Interviewer: What is the target?

Designer: A DUF4367 domain-containing protein from a bioreactor metagenome, possibly just one domain of it.

Interviewer: And the site?

Designer: Mostly strands, bearing aromatic, polar and acidic side chains, with neighbouring loops and a little helix.

Interviewer: The target sequence is: MGTSRYDIHEIPEASPGAPDETEIKLSTLDEIPNYIDVPFLYLRGENFEVVEILLTTYSYRKPGFTIEYYMEDTDIALYEQWPSDDQKHITLGFEGEYISYTLPNGNTLEGSYFKEDESFSAAVLINDMVFCIFANDVPSIDTMYEILDSLTWSN

The starting design, a 71-residue minibinder, is: MTVEELKREARRIAKRVHRETAFVPSFRLKLRIAKRAVRSFYRRAGGDPDDDERLEELFRVAEEELRELDR

What kind of evidence is there?

Designer: Every structure and binding outcome here is computed, not measured. Each step's substitutions are made in the binder and compared with the working design, the best so far.

Interviewer: What does V3A+P25R do?

Designer: The predicted effect is neutral, so the starting design stays. Position 3 is off the interface. In the binder's loop, Arg25 gains a salt bridge to target Asp86 but sits near the like charge of target Arg61, perhaps cancelling the benefit.

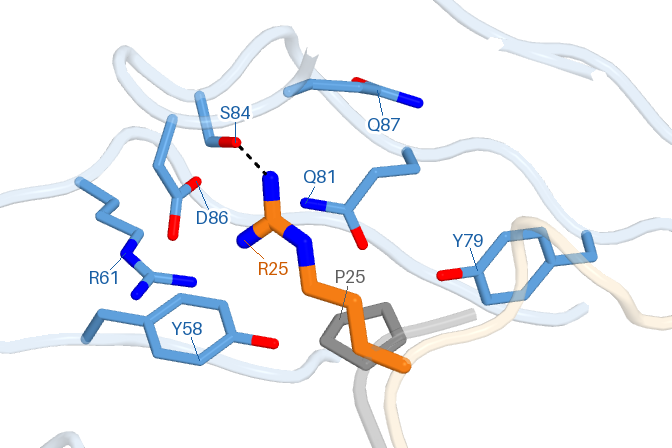
P25R near target Tyr58, Arg61 and Asp86, with the old side chain gray, the new one orange and target residues blue. In every panel, a dashed line is a polar contact in that particular model; the text counts only contacts that most of the models share.

Interviewer: And R19P+F23P?

Designer: The predicted effect is strongly negative. The binder shifts, losing Arg19's salt bridge to target Glu95 and Phe23's packing against target Tyr79 and Val130. Proline may also distort the first helix at position 19.

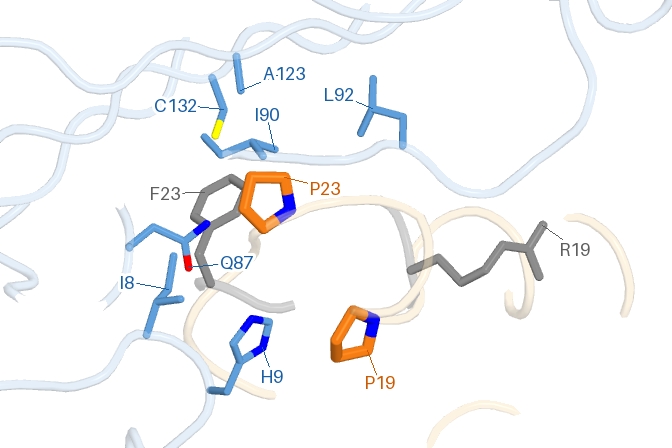
R19P+F23P with target Ile90, Ala123 and Cys132.

Interviewer: What about E20R+F27N?

Designer: Its predicted effect is negative. Arg20 keeps a hydrogen bond to target Ser121 and adds one to Ser119, but binder Arg16 loses its own bond to Ser119, suggesting competition. Asn27 only grazes the target.

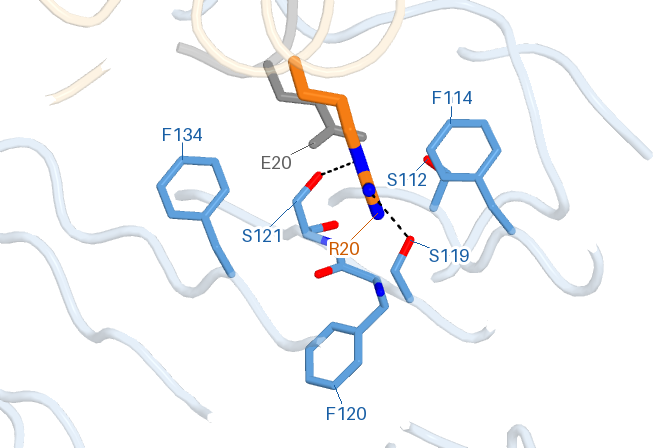
E20R with target Phe114, Ser119 and Ser121.

Interviewer: How does R12V+T21V fare?

Designer: It has a large negative predicted effect. In the first helix, Val12 cannot replace arginine's salt bridge to target Asp117, and Val21 loses threonine's contact with target Phe134. Either loss could explain why the binder moves.

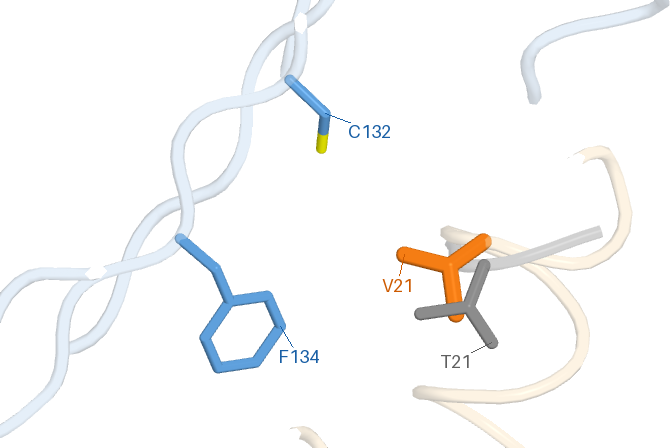
T21V with target Cys132 and Phe134.

Interviewer: Take A22T+R32Y.

Designer: Strongly negative, in the prediction. Thr22 adds hydrogen bonds to target Gln87 and Thr91. In the second helix, though, Arg32's salt bridges to target Glu52 and Glu68 become a hydrogen bond to Glu68, probably a poor trade on an acidic surface.

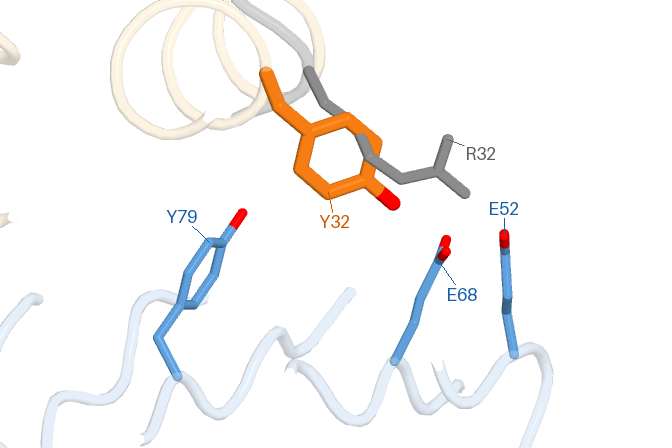
R32Y with target Glu52, Glu68 and Tyr79.

Interviewer: What comes of R16K+A37G?

Designer: Essentially no predicted change. Lys16 preserves arginine's salt bridge to target Asp117, hydrogen bond to Ser119 and packing on Phe114, so either long, positive side chain seems to serve. Position 37 remains at the fringe.

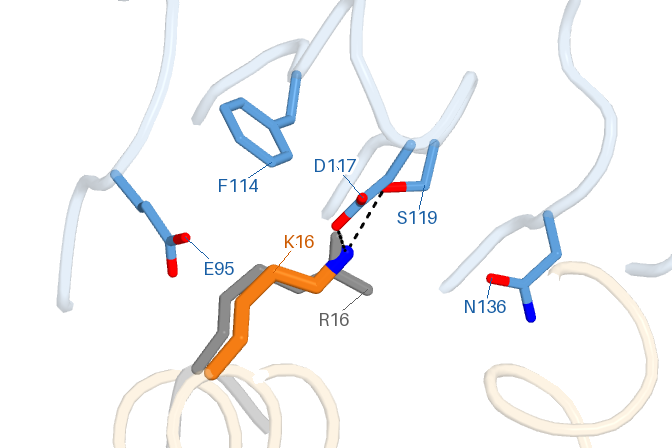
R16K with target Phe114, Asp117 and Ser119.

Interviewer: And E20W+S40M?

Designer: The predicted effect is sharply negative. Trp20 packs widely, including against target Phe94 and Phe134, but the hydrogen bonds from Glu20 to target Ser121 and Ser40 to target Asp137 disappear. The added bulk may be what displaces the binder.

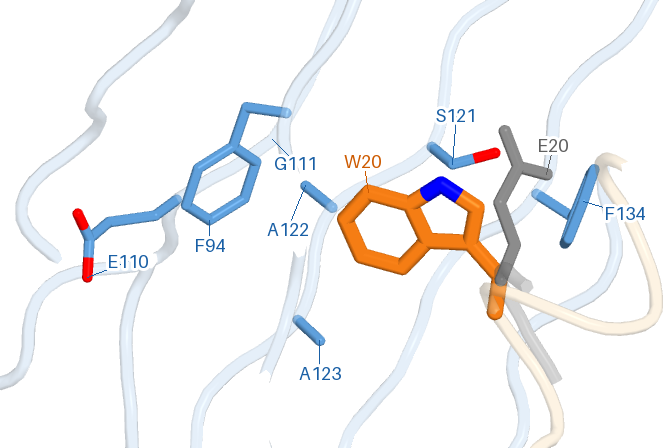
E20W with target Phe94, Ser121 and Phe134.

Interviewer: What happens with F27E+R32F?

Designer: A large negative effect is predicted. Position 27 makes no lasting contact either way. Phe32 rests against target Glu68 without pairing with its charge, and the binder shifts, its Pro25 leaving target Tyr58 and Arg61.

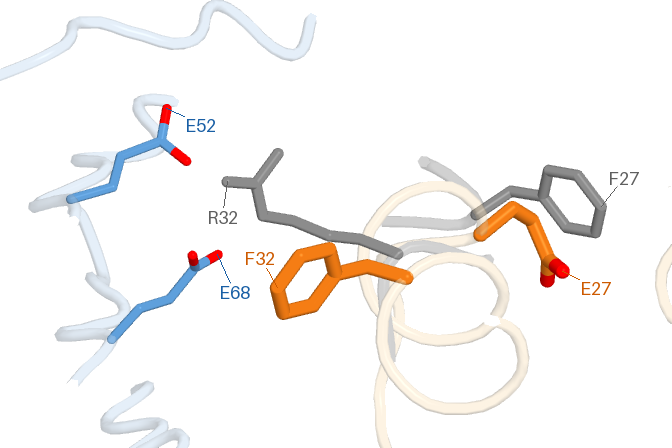
F27E+R32F with target Glu52 and Glu68.

Interviewer: And R28V+R32F?

Designer: Again the predicted effect is strongly negative. Val28 loses arginine's contact with target Glu23, and Phe32 hardly reaches target Glu68. The binder's second helix probably needs positive charge facing these acids.

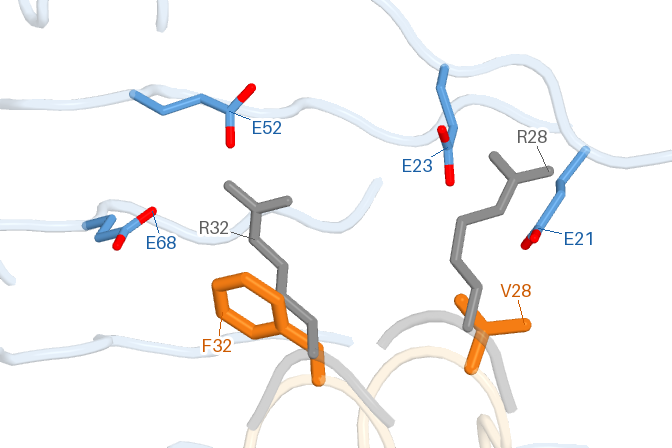
R28V+R32F with target Glu21, Glu23, Glu52 and Glu68.

Interviewer: How about K30M+R36F?

Designer: That is heavily negative in predicted effect. Position 30 stays clear of the target. Phe36 packs against target Glu68 and Ala77 but forfeits Arg36's salt bridges to Glu68 and Asp75. A hydrophobic ring may fit poorly between those acids.

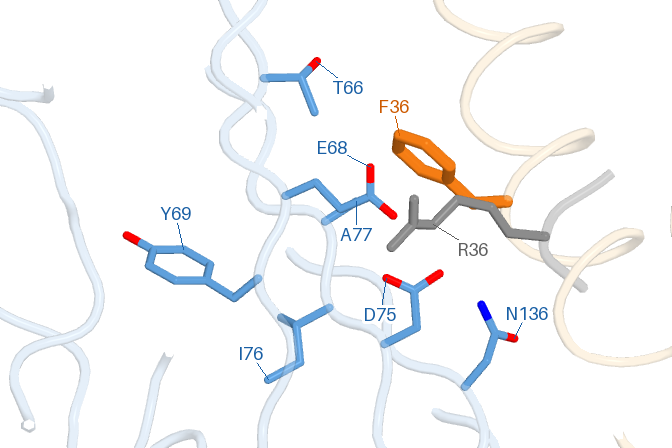
R36F with target Glu68, Asp75 and Ala77.

Interviewer: What does R12K+R28K give?

Designer: A negative predicted effect. Although charge is conserved, Lys12 loses the salt bridge to target Asp117, and Lys28 only brushes target Glu21 and Glu23. Arginine's longer reach and broader charged tip may matter.

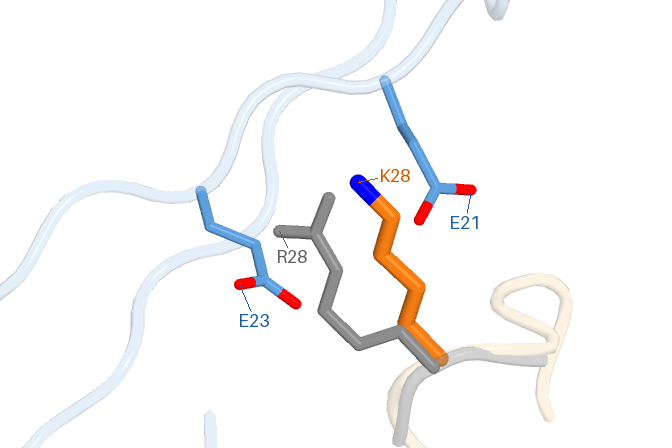
R28K with target Glu21 and Glu23.

Interviewer: And V24I+L29Q?

Designer: The predicted effect is positive, and this becomes the working design. Ile24 keeps valine's contact with target Tyr79 and also reaches Phe134. Gln29 trades leucine's packing on Tyr79 for hydrogen bonds to target Thr56 and Thr66. As the binder resettles, its Arg32 pairs with target Glu23 instead of Glu52. Both substitutions seem to suit their neighbours, but their contributions cannot be separated.

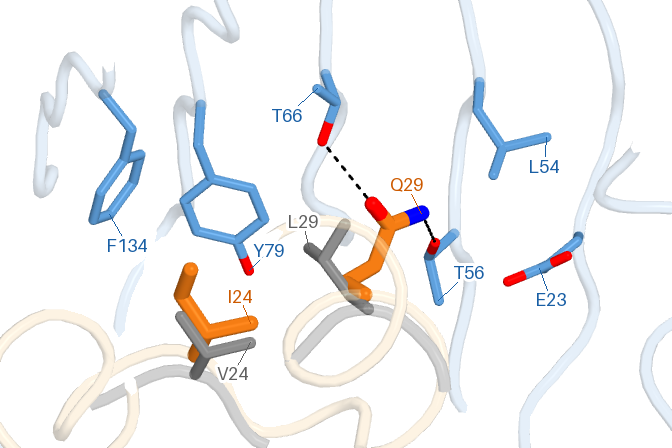
V24I+L29Q with target Thr56, Thr66, Tyr79 and Phe134.

Interviewer: From there, R32Y+R44Q?

Designer: The predicted effect is negative, and large. Tyr32 hydrogen-bonds to target Glu68 but gives up the Glu23 salt bridge. Gln44 reduces Arg44's salt bridge with target Asp137 to a hydrogen bond, and loses its hold on target Asp117 and Glu118.

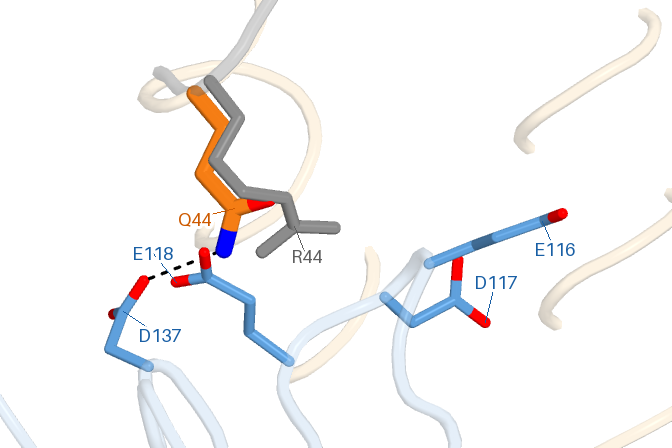
R44Q with target Asp117, Glu118 and Asp137.

Interviewer: What about R12Q+R44A?

Designer: Its predicted effect is strongly negative too. Gln12 lets go of target Asp117, while Ala44 retains only packing on target Glu118. Both helices lose a charge pairing around the same acidic patch, which may explain the binder's movement.

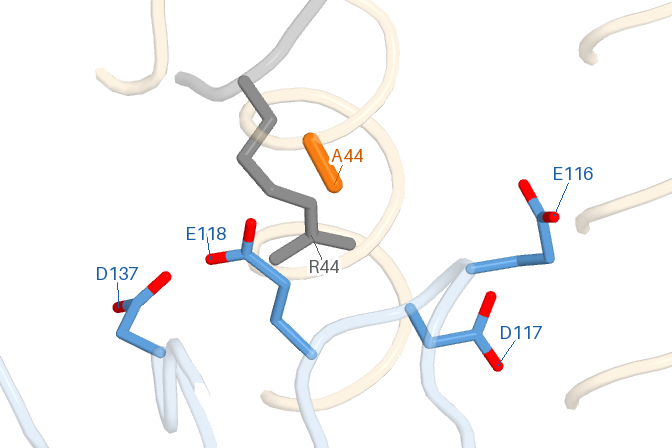
R44A with target Asp117, Glu118 and Asp137.

Interviewer: And A37P+S40G?

Designer: Here the predicted effect is negative. Pro37 packs against target Asn136, but Gly40 lacks the hydroxyl that bonded to target Asp137. Proline and glycine also tend to destabilize helices.

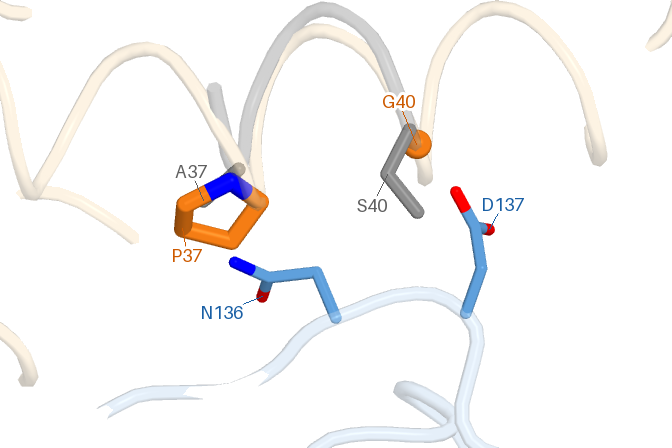
A37P+S40G with target Asn136 and Asp137.

Interviewer: How does K35E+R44E turn out?

Designer: Strongly negative, by prediction. Position 35 has no stable target contact. Glu44 loses arginine's interactions and puts a negative charge beside target Glu118, making repulsion a likely cause.

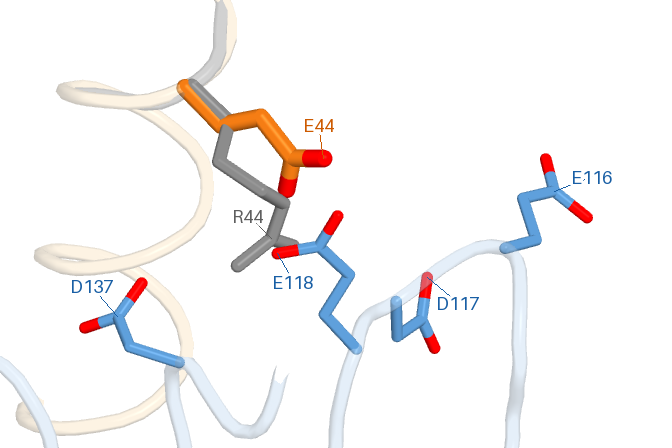
R44E with target Asp117, Glu118 and Asp137.

Interviewer: What of I24T+R36Q?

Designer: The predicted effect is about neutral, so the working design stands. Thr24 exchanges packing on target Tyr79 and Phe134 for a hydrogen bond to Gln81, and Gln36 loses the salt bridges to target Glu68 and Asp75. Binder Phe23 takes over those aromatic contacts, perhaps compensating. Arg36 therefore seems replaceable, at least by a polar residue in this setting.

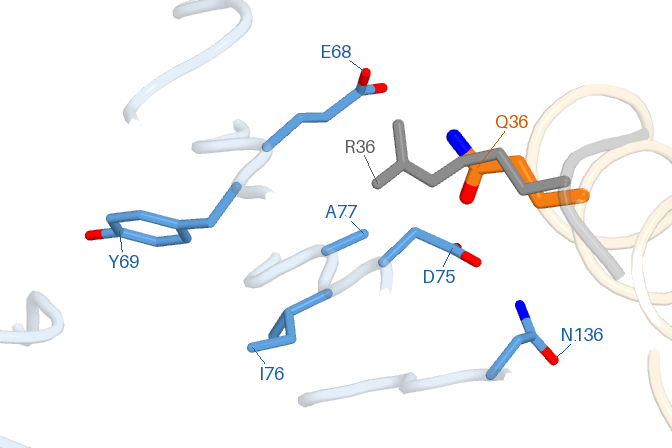
R36Q with target Glu68, Asp75 and Asn136.

Interviewer: And F23Y+R43Q?

Designer: No appreciable effect is predicted, and neither is kept. Tyr23 trades packing on target Ala123 and Cys132 for hydrogen bonds to Gln87 and the backbone of His89 and Thr91, apparently an even exchange. Binder Arg43 had little contact to lose.

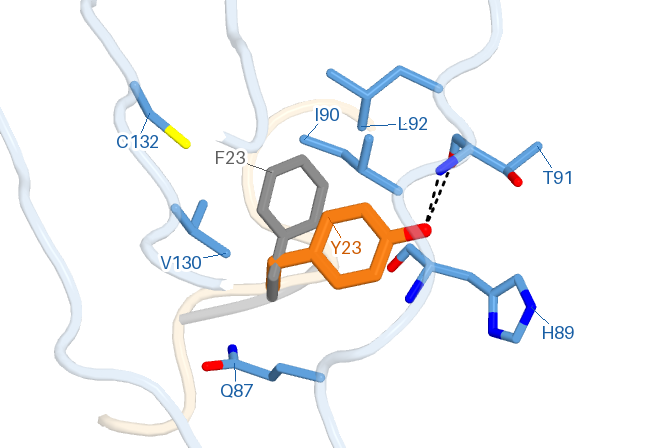
F23Y with target Gln87, His89 and Thr91.

Interviewer: What does F23Q+E65R do?

Designer: It has a positive predicted effect, and both are carried forward. Gln23 keeps phenylalanine's packing on target Val130 and Cys132 but drops Ile90, Leu92 and Ala123. Arg65, in the third helix, is off the interface. The contacts do not explain the gain, though added positive charge might suit this acidic target.

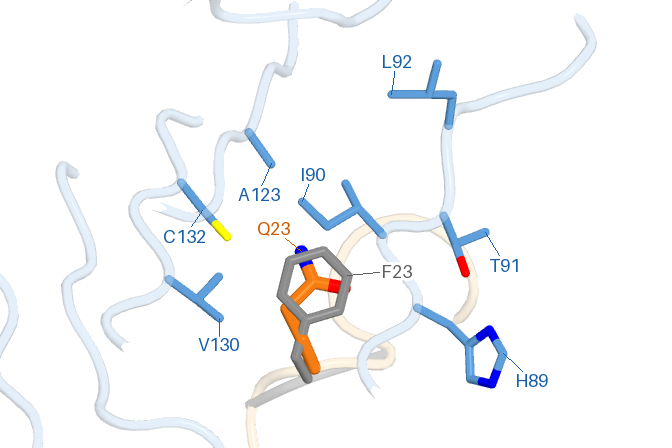
F23Q with target Ile90, Val130 and Cys132.

Interviewer: Which design is best overall?

Designer: The one carrying F23Q+V24I+L29Q+E65R, which improves on the start and has a confidently predicted interface: MTVEELKREARRIAKRVHRETAQIPSFRQKLRIAKRAVRSFYRRAGGDPDDDERLEELFRVAEERLRELDR

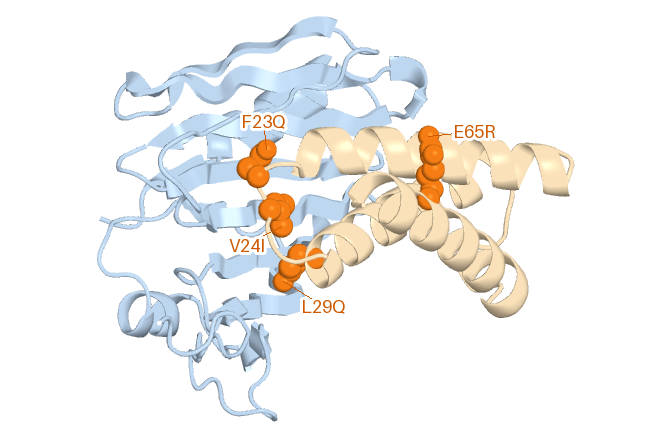
The final complex, with the target pale blue, the binder pale orange and the side chains changed from the start as orange spheres.

Interviewer: So what does this target want from a binder?

Designer: The predictions favor positive charge facing its acids, especially binder Arg32 by target Glu23 and Arg44 by Asp117, Glu118 and Asp137. They also favor Arg12 and Arg28, while position 16 accepts lysine and position 36 can accept glutamine. Substitutions came in pairs, so these preferences are inferred.

In the middle, they favor binder Ile24 against target Tyr79 and Phe134, together with Gln29 bonding to target Thr56 and Thr66. Position 23 need not be aromatic. Binder Glu20 and Ser40 are best left to hydrogen-bond with target Ser121 and Asp137.

They disfavor aromatic rings at binder positions 20, 32 and 36, neutral or acidic residues at 44, and prolines within the contacting helices.